# Substitutions in a minibinder against a *Nematocida* SCF subunit

The target is a subunit of the SCF E3 ubiquitin ligase complex from *Nematocida*.

Target sequence: MSHKFCTVLSSDNVKYTLPKKYYIQSILLTDLIEEVEIPEEGISVLVESDVLNKIVEYMAEYKHTPVNINNIVLTEYDEVFLNIERTLLFKITAAANYLNMPVLLEVCCKYISTILQEKSTQEIRQYLEVEENINNEVSVEKEYKWME

Starting binder: QSAAAMSLEMLQVLMQLVKLQLLYLRRKREEAEEEEEEEEEEEEEEEAERIAELYRKLQEVLEELEEEEERLQQ

Structure prediction before any mutation:
């Protein structure tokens, strides 16, 4: 049978049918489709659909030929693609590692490194949302009084 | 929970992110040190030092995340 397509199932059960030019960017998917009998429902991956949507978007717009990963320069497209909500960016980075997508992973790491480079440790904590309750007077006004 | 509380799932994503950044920075530091050895360039030395400083900052943050993970898993 042909390897023209790879069917993937997200962790929240959304189905994707990826042509070869997309899935070849993932060493994990490429290896699995060639080495394992794939169920009709597809390869289950530990990636939520909101993250996988962005990864597939990157796969679709990826026009780089083989590239020296040690000398990646962020393109204008890369910078626009990664200029997104931080939590989503972090999840895309983790998913690129999980799916073994070396170009996307390197691009993500470089982008994040650039953001972090001039930050103090405290600024890094804030950027990563590592929060400590330094001022514990977060007064949560319970609104049940108006109902009672 | 307020912004001071972090779910275990989100914490594990952040820990993985920091670990990936540490691996990336280690590789870039090694590349910069090889170039410095061959060419003696001040810019490469400055870049290696900036990479090393960020690496140390991220190690500190990772330790904090690991302590929080242990707390949440009790």
């Amino acid at each position: 049978m042909s390897h023209k397509f790879c069917t993937v199932l997200s962790s929240d059960n959304v189905k994707y049918t990826l042509p070869k030019k997309y899935y070849i960017q993932s060493i994990l998917l490429t290896d699995l489709i060639e080495e394992v009998e794939i169920p009709e429902e597809g390869i289950s991956v530990l990636v939520e659909s909101d993250v996988l949507n962005k990864i597939v978007e990157y796969m679709a717009e990826y026009k780089h030929t083989p590239v020296n990963i040690n000398n990646i320069v962020l393109t204008e497209y890369d910078e626009v693609f990664l200029n997104i909500e931080r939590t989503l960016l972090f999840k895309i980075t983790a998913a690129a590692n999980y799916l073994n997508m070396p170009v996307l992973l390197e691009v993500c790491c470089k982008y994040i490194s650039t953001i972090l480079q001039e930050k103090s440790t405290q600024e890094i904590r804030q950027y990563l949302e590592v929060e400590e309750n330094i001022n514990n007077e977060v007064s949560v006004e319970k609104e049940y009084k108006w109902m009672e | 929970q307020s912004a001071a509380a972090m779910s275990l799932e989100m914490l594990q994503v952040l820990m993985q992110l920091v670990k990936l950044q540490l691996l990336y920075l280690r590789r870039k530091r090694e590349e910069a040190e090889e170039e410095e050895e061959e060419e003696e360039e001040e810019e490469e030395e400055e870049e290696a030092e900036r990479i090393a400083e960020l690496y140390r900052k991220l190690q500190e943050v990772l330790e904090e995340l690991e302590e929080e993970e242990e707390r949440l898993q009790q």

All structures and binding effects described here are computed, and only experiments could confirm them.

## Step 1. L25N

L25N causes a large predicted loss against the starting binder, which remains the template, meaning the best design so far. Binder Leu25, in helix 1, only grazes target Ser113, yet the variant cannot be placed reliably. So light a contact explains little, although asparagine's poor helix propensity may contribute.

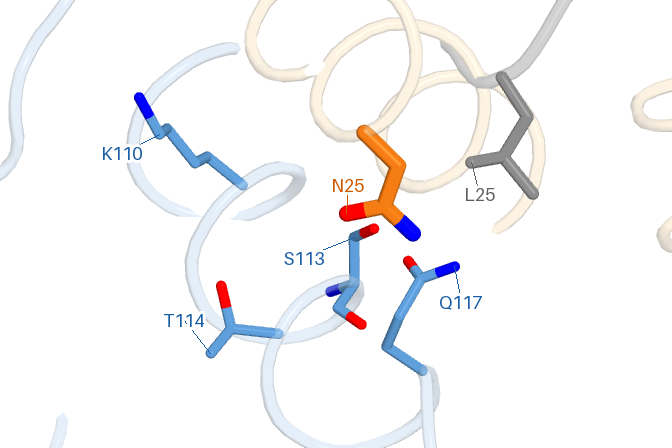
L25N overlaid on the template's pose near target Ser113 and Gln117, with the old side chain gray, the new one orange and target residues blue. Each close-up shows one of several predicted models, with close polar atoms joined by dashes; the text goes by what most predictions agree on, which may be fewer bonds.

## Step 2. L20F

Predicted affinity falls with L20F, and the template stands. Binder Leu20, in helix 1, rests against target Thr93 and Asn97. Phenylalanine keeps Asn97 but trades Thr93 for Leu105, suggesting that a rigid ring fits here less well than a branched aliphatic chain.

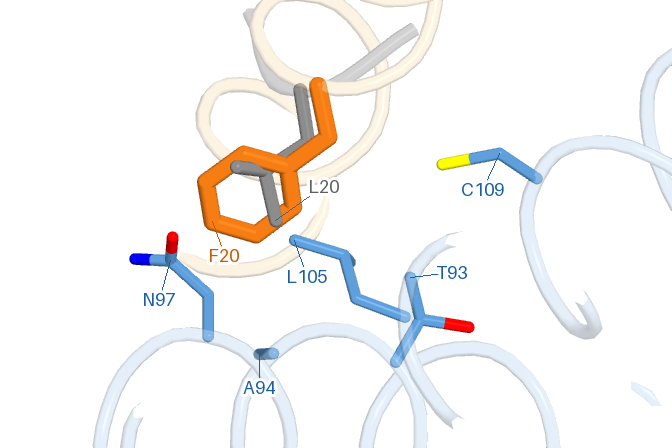
L20F with target Thr93, Asn97 and Leu105.

## Step 3. L14P+Q16R+E64K

With L14P+Q16R+E64K, predicted affinity decreases sharply. In the template's helix 1, Leu14 meets target Phe90 and Leu128, and Gln16 meets target Ala94; in helix 2, Glu64 forms a salt bridge with target Arg125. The variant has no dependable binding geometry. Proline could break the helix and lysine could repel the arginine, but their effects cannot be separated.

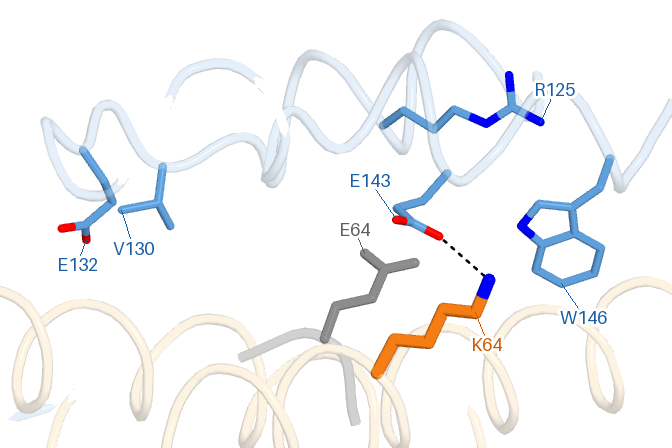
E64K with target Arg125 and Val130.

## Step 4. M6K+L20Q+K57Y

M6K+L20Q+K57Y brings a large predicted loss. Binder Met6 only brushes target Glu129 and Val130, whereas Leu20 covers target Thr93 and Asn97. Binder Lys57, in helix 2, lies against target Ile124 and hydrogen-bonds to the Lys119 backbone. The variant's placement is uncertain, so weaker nonpolar packing and loss of the lysine's bond are only candidate causes.

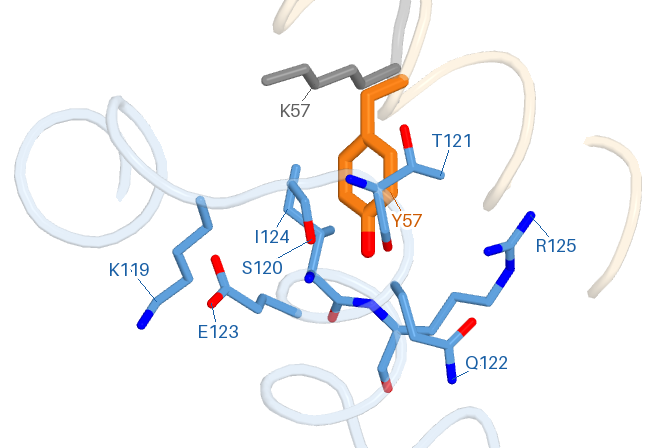
K57Y overlaid on the template's pose near target Lys119 and Ile124.

## Step 5. A3G

A3G leaves predicted affinity essentially unchanged and is not retained. Neither residue makes a steady target contact from the start of helix 1. Elsewhere, binder Arg50 stops packing against target Gln117, apparently at little cost.

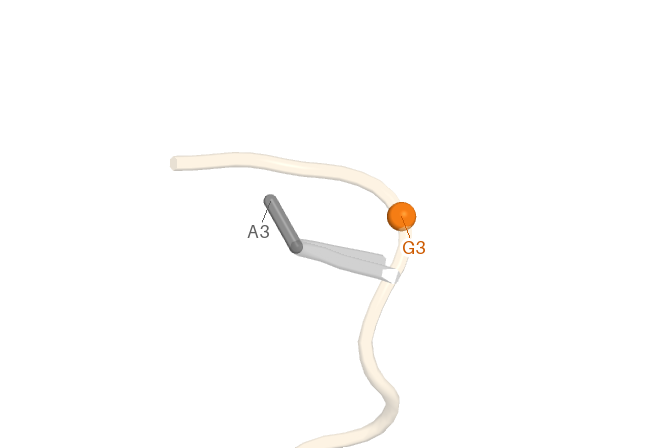
A3G with the template overlaid on the new pose and no target residue close enough to draw.

## Step 6. V13Y+L14Y+L25Q

Predicted affinity falls steeply with V13Y+L14Y+L25Q. Binder Val13 and Leu14 both contact target Phe90, also reaching target Lys91 and Leu128 respectively, while binder Leu25 skims target Ser113. No trustworthy complex emerges. Adjacent tyrosines may overcrowd the nonpolar patch, but position 25 has already responded badly to a polar residue.

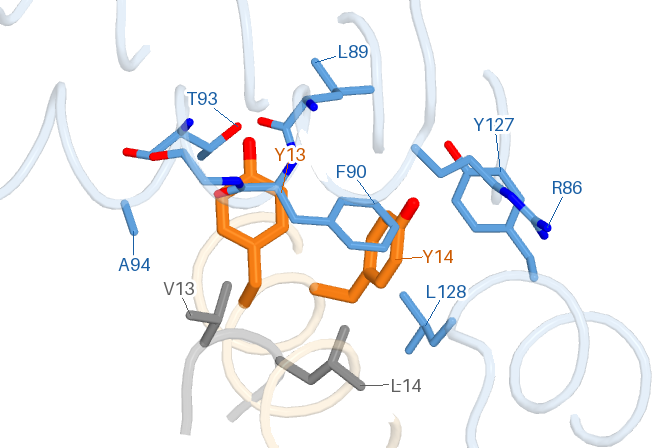
V13Y and L14Y overlaid on the template's pose near target Phe90, Lys91 and Leu128.

## Step 7. K28E

K28E gives a predicted loss. Binder Lys28, in helix 1, forms a salt bridge with target Glu106 and a hydrogen bond to the backbone of target Asn70. Glutamate makes neither and brings a negative charge close to Glu106, so attraction probably becomes repulsion.

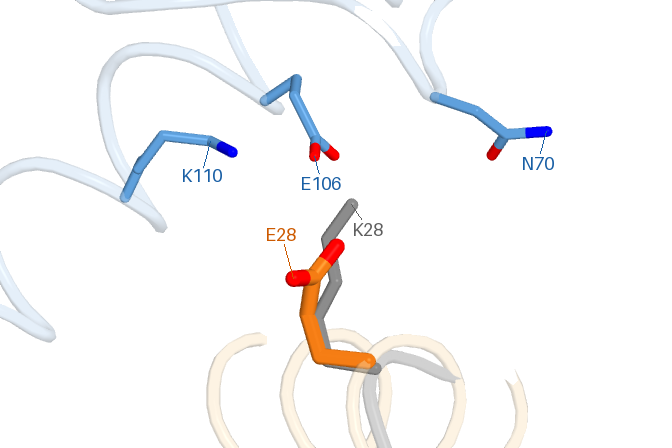
K28E with target Asn70, Glu106 and Lys110.

## Step 8. S7R

With S7R, predicted affinity rises substantially, and the variant becomes the template. Binder Ser7, early in helix 1, has no steady partner. The longer arginine reaches a target loop and hydrogen-bonds to the backbone of Glu129, plausibly anchoring this end of the helix beside an acidic stretch.

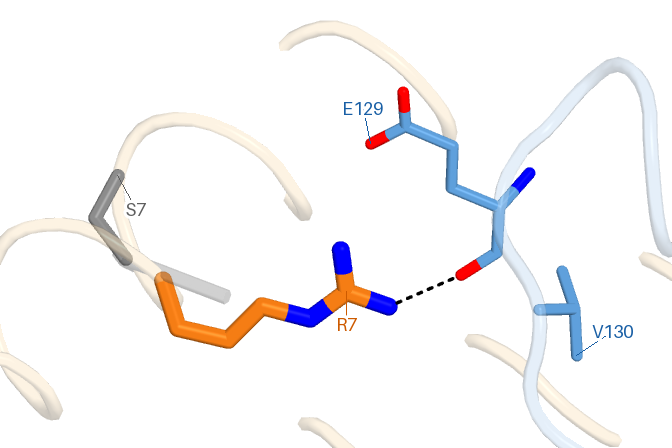
S7R with target Glu129 and Val130.

## Step 9. R27P

R27P produces a large predicted loss against the new template. Binder Arg27 forms a salt bridge with target Glu106, whereas the proline variant cannot be positioned with confidence. Beyond removing the charge, proline lacks the backbone NH needed within a helix and probably distorts helix 1.

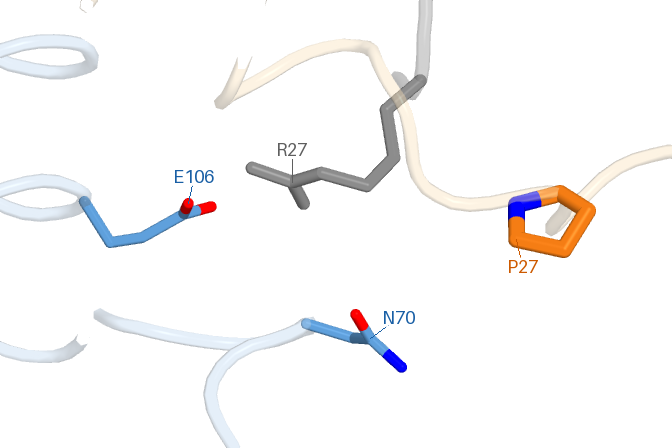
R27P overlaid on the template's pose near target Asn70 and Glu106.

## Step 10. E31Y+E46A+E68I

Predicted affinity decreases greatly with E31Y+E46A+E68I. Binder Glu31, in helix 1, leans on target Asn70, but Tyr31 finds no steady partner and the binder adopts a different pose. Binder positions 46 and 68, in helix 2, lack steady contacts before and after. The contacts do not reveal which substitution moves the binder.

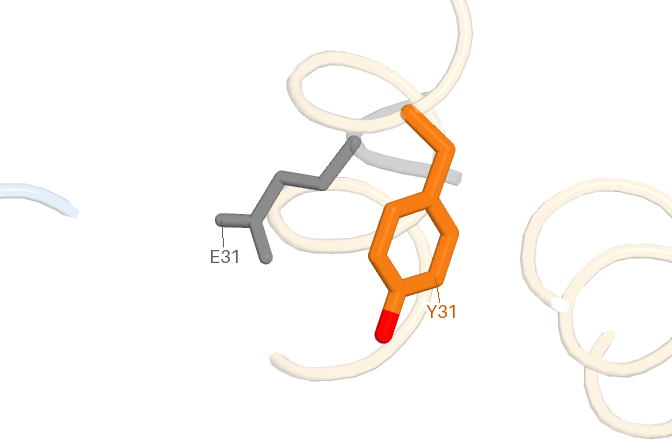
E31Y with the template overlaid on the new pose and no target residue close enough to draw.

## Step 11. E31Y+E35Q+E44L

For E31Y+E35Q+E44L, the predicted loss is also large. Binder position 31 again loses target Asn70, while positions 35 and 44 stay free of steady contacts. The pose shifts: binder Arg7 gives up its bond to target Glu129, Met10 slides from target Thr87 to Phe90, and Val13 from target Phe90 to Asn97. Helix 1 appears to slip out of register.

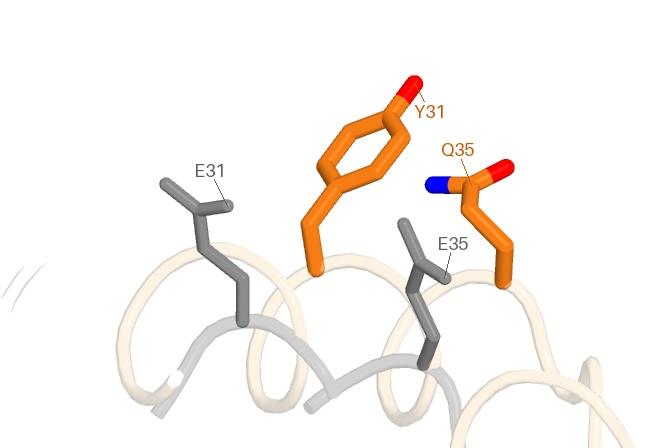
E31Y and E35Q with the template overlaid on the new pose and no target residue close enough to draw.

## Step 12. L65Y

L65Y makes predicted affinity fall sharply. Binder Leu65, late in helix 2, sits against target Val130. Tyrosine only glances off target Arg125, Leu128 and Glu129 in a different pose, suggesting that its larger, more polar side chain cannot reproduce the leucine's fit.

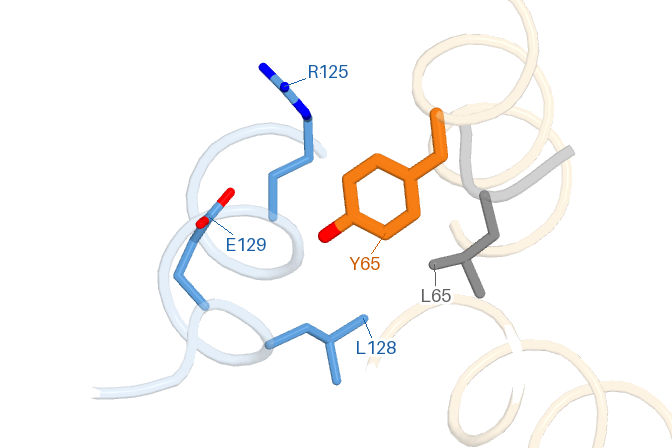
L65Y with the template overlaid on the new pose near target Arg125, Leu128 and Glu129.

## Step 13. Q21F+K28N+I51T

Q21F+K28N+I51T results in a large predicted loss. Binder Gln21, in helix 1, touches target Ile112 and hydrogen-bonds to the Cys109 backbone; phenylalanine contacts both without that bond. Binder Asn28 scarcely reaches target Glu106, and Thr51 loses isoleucine's faint contact with target Gln117. The pose shifts, bringing binder Arg7 into a salt bridge with target Glu129 but near the like charge of Arg125. Losing Lys28 may contribute, as step 7 suggests.

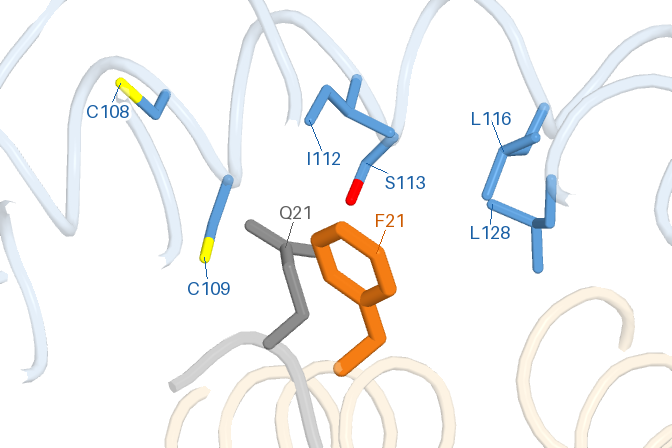
Q21F with target Cys109, Ile112 and Leu116.

## Step 14. K57S+L58Q+E60D

Under K57S+L58Q+E60D, predicted affinity decreases steeply. In the template's helix 2, Lys57 bonds to the backbone of target Lys119, Leu58 covers target Leu116, and Glu60 pairs with target Arg125. The variant yields no reliable pose. Shorter side chains at 57 and 60 might fall short of their partners, and glutamine is a poor match for leucine, but none is tested alone.

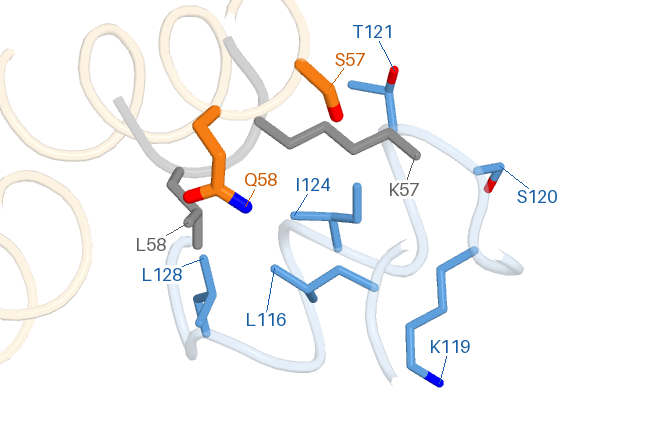
K57S and L58Q with target Leu116, Lys119 and Ile124.

## Step 15. E31Y

E31Y alone incurs a large predicted loss. Binder Glu31 contacts target Asn70, while the tyrosine variant has no convincing placement. This substitution could therefore suffice to explain steps 10 and 11, although such a modest contact does not account for the size of the effect.

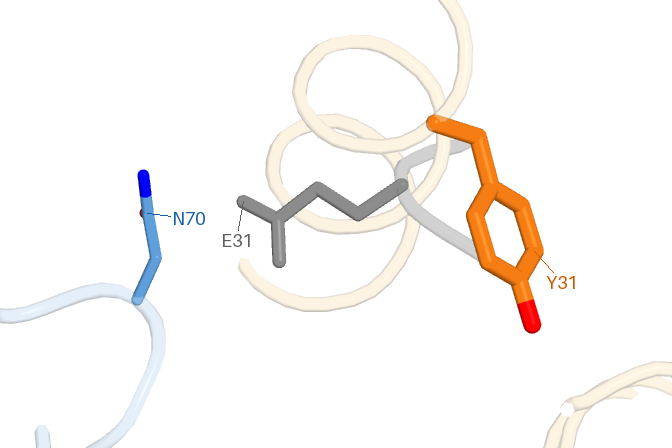
E31Y overlaid on the template's pose near target Asn70.

## Step 16. Q21L+R29Y+E31Y

Predicted affinity increases with Q21L+R29Y+E31Y, and all three substitutions join Arg7 in the template. Binder Leu21 gives up glutamine's hydrogen bond but fits against target Cys109 and Ile112, a suitably nonpolar pair. Binder position 29 has no steady contact as either residue. Tyr31 now rests on target Asn70 and hydrogen-bonds to Asn71. Given step 15, the tyrosine evidently depends on one or both accompanying substitutions, and none can be credited individually.

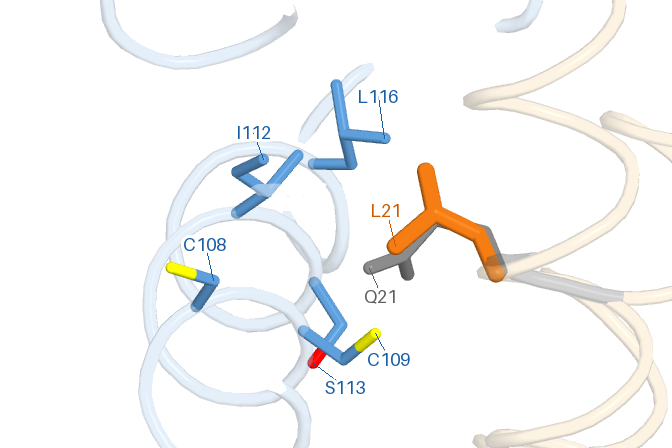
Q21L with target Cys109, Ile112 and Leu116.

## Step 17. A4R

Predicted affinity holds level with A4R, so the template keeps alanine. Neither residue engages the target steadily from the start of helix 1. Compared with step 8, this suggests that an added arginine helps only where it can reach a partner.

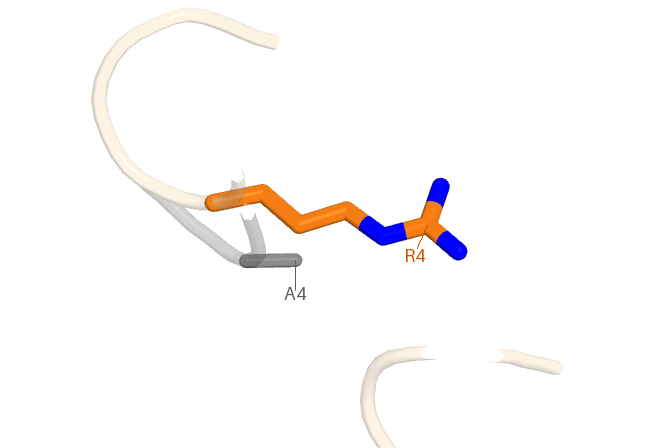
A4R with no target residue close enough to draw.

## Step 18. E64T

E64T makes no appreciable difference to predicted affinity and is not carried forward. Binder Thr64 replaces the salt bridge to target Arg125 with a hydrogen bond and also contacts target Val130. Elsewhere, binder Val61 gains target Ile124 while binder Leu14 loses target Leu128. These exchanges may roughly cancel.

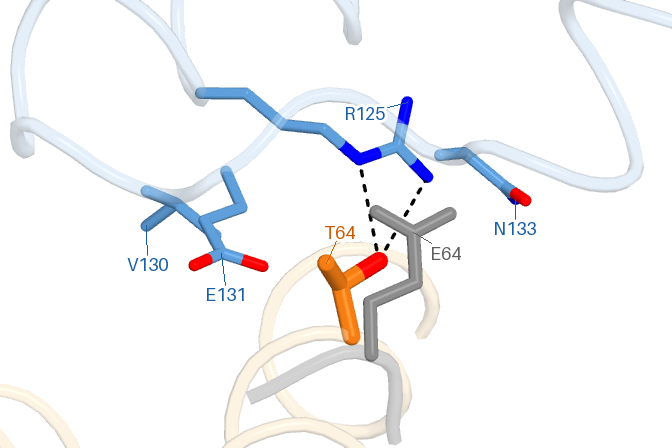
E64T with target Arg125 and Val130.

## Step 19. R27H

With R27H, predicted affinity is about the same, and the template is kept. Binder Arg27 here hydrogen-bonds to target Asn70 and pairs with Glu106. Histidine makes no steady contact, although binder Glu68 newly touches target Glu131. The salt bridge thus seems dispensable in this template, supporting helix distortion as the explanation for step 9.

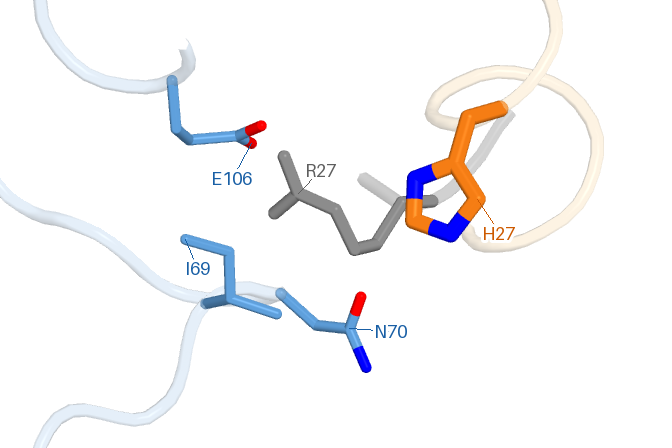
R27H with target Ile69, Asn70 and Glu106.

## The final design and the target's preferences

The best design is the template from step 16, carrying S7R+Q21L+R29Y+E31Y. It shows a large predicted gain over the starting binder and has a confidently modelled interface.

Final binder: QSAAAMRLEMLQVLMQLVKLLLLYLRRKYEYAEEEEEEEEEEEEEEEAERIAELYRKLQEVLEELEEEEERLQQ

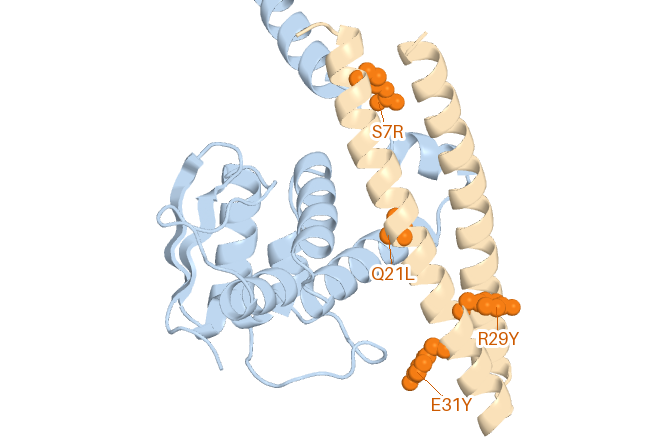
The final complex, with the target pale blue, the binder pale orange and side chains that differ from the start as orange spheres.

The predictions favor a largely aliphatic face on binder helix 1. Met10, Val13, Leu14, Leu17 and Leu20 cover the target surface around Thr87, Phe90, Thr93 and Leu128, while Leu21 and Tyr24 meet target Cys109 and its neighbours. On binder helix 2, Leu54 and Leu58 cover target Leu116. Several of these positions are never varied alone, so their importance is inferred from contacts.

Around this core, the predictions favor long polar side chains: Lys28 facing target Glu106, Lys57 reaching the target backbone at Lys119, and Glu60 beside target Arg125. Position 64 accepts glutamate or threonine, and position 27 arginine or histidine. Arginine at 7 gives the largest predicted gain, although its bond to target Glu129 is not among the final design's steady contacts. Tyr31 is favored only in the company of Leu21 and Tyr29.

The predictions argue against proline within helix 1, negative charge at 28, asparagine at 25, and aromatic rings in place of the leucines at 20 and 65.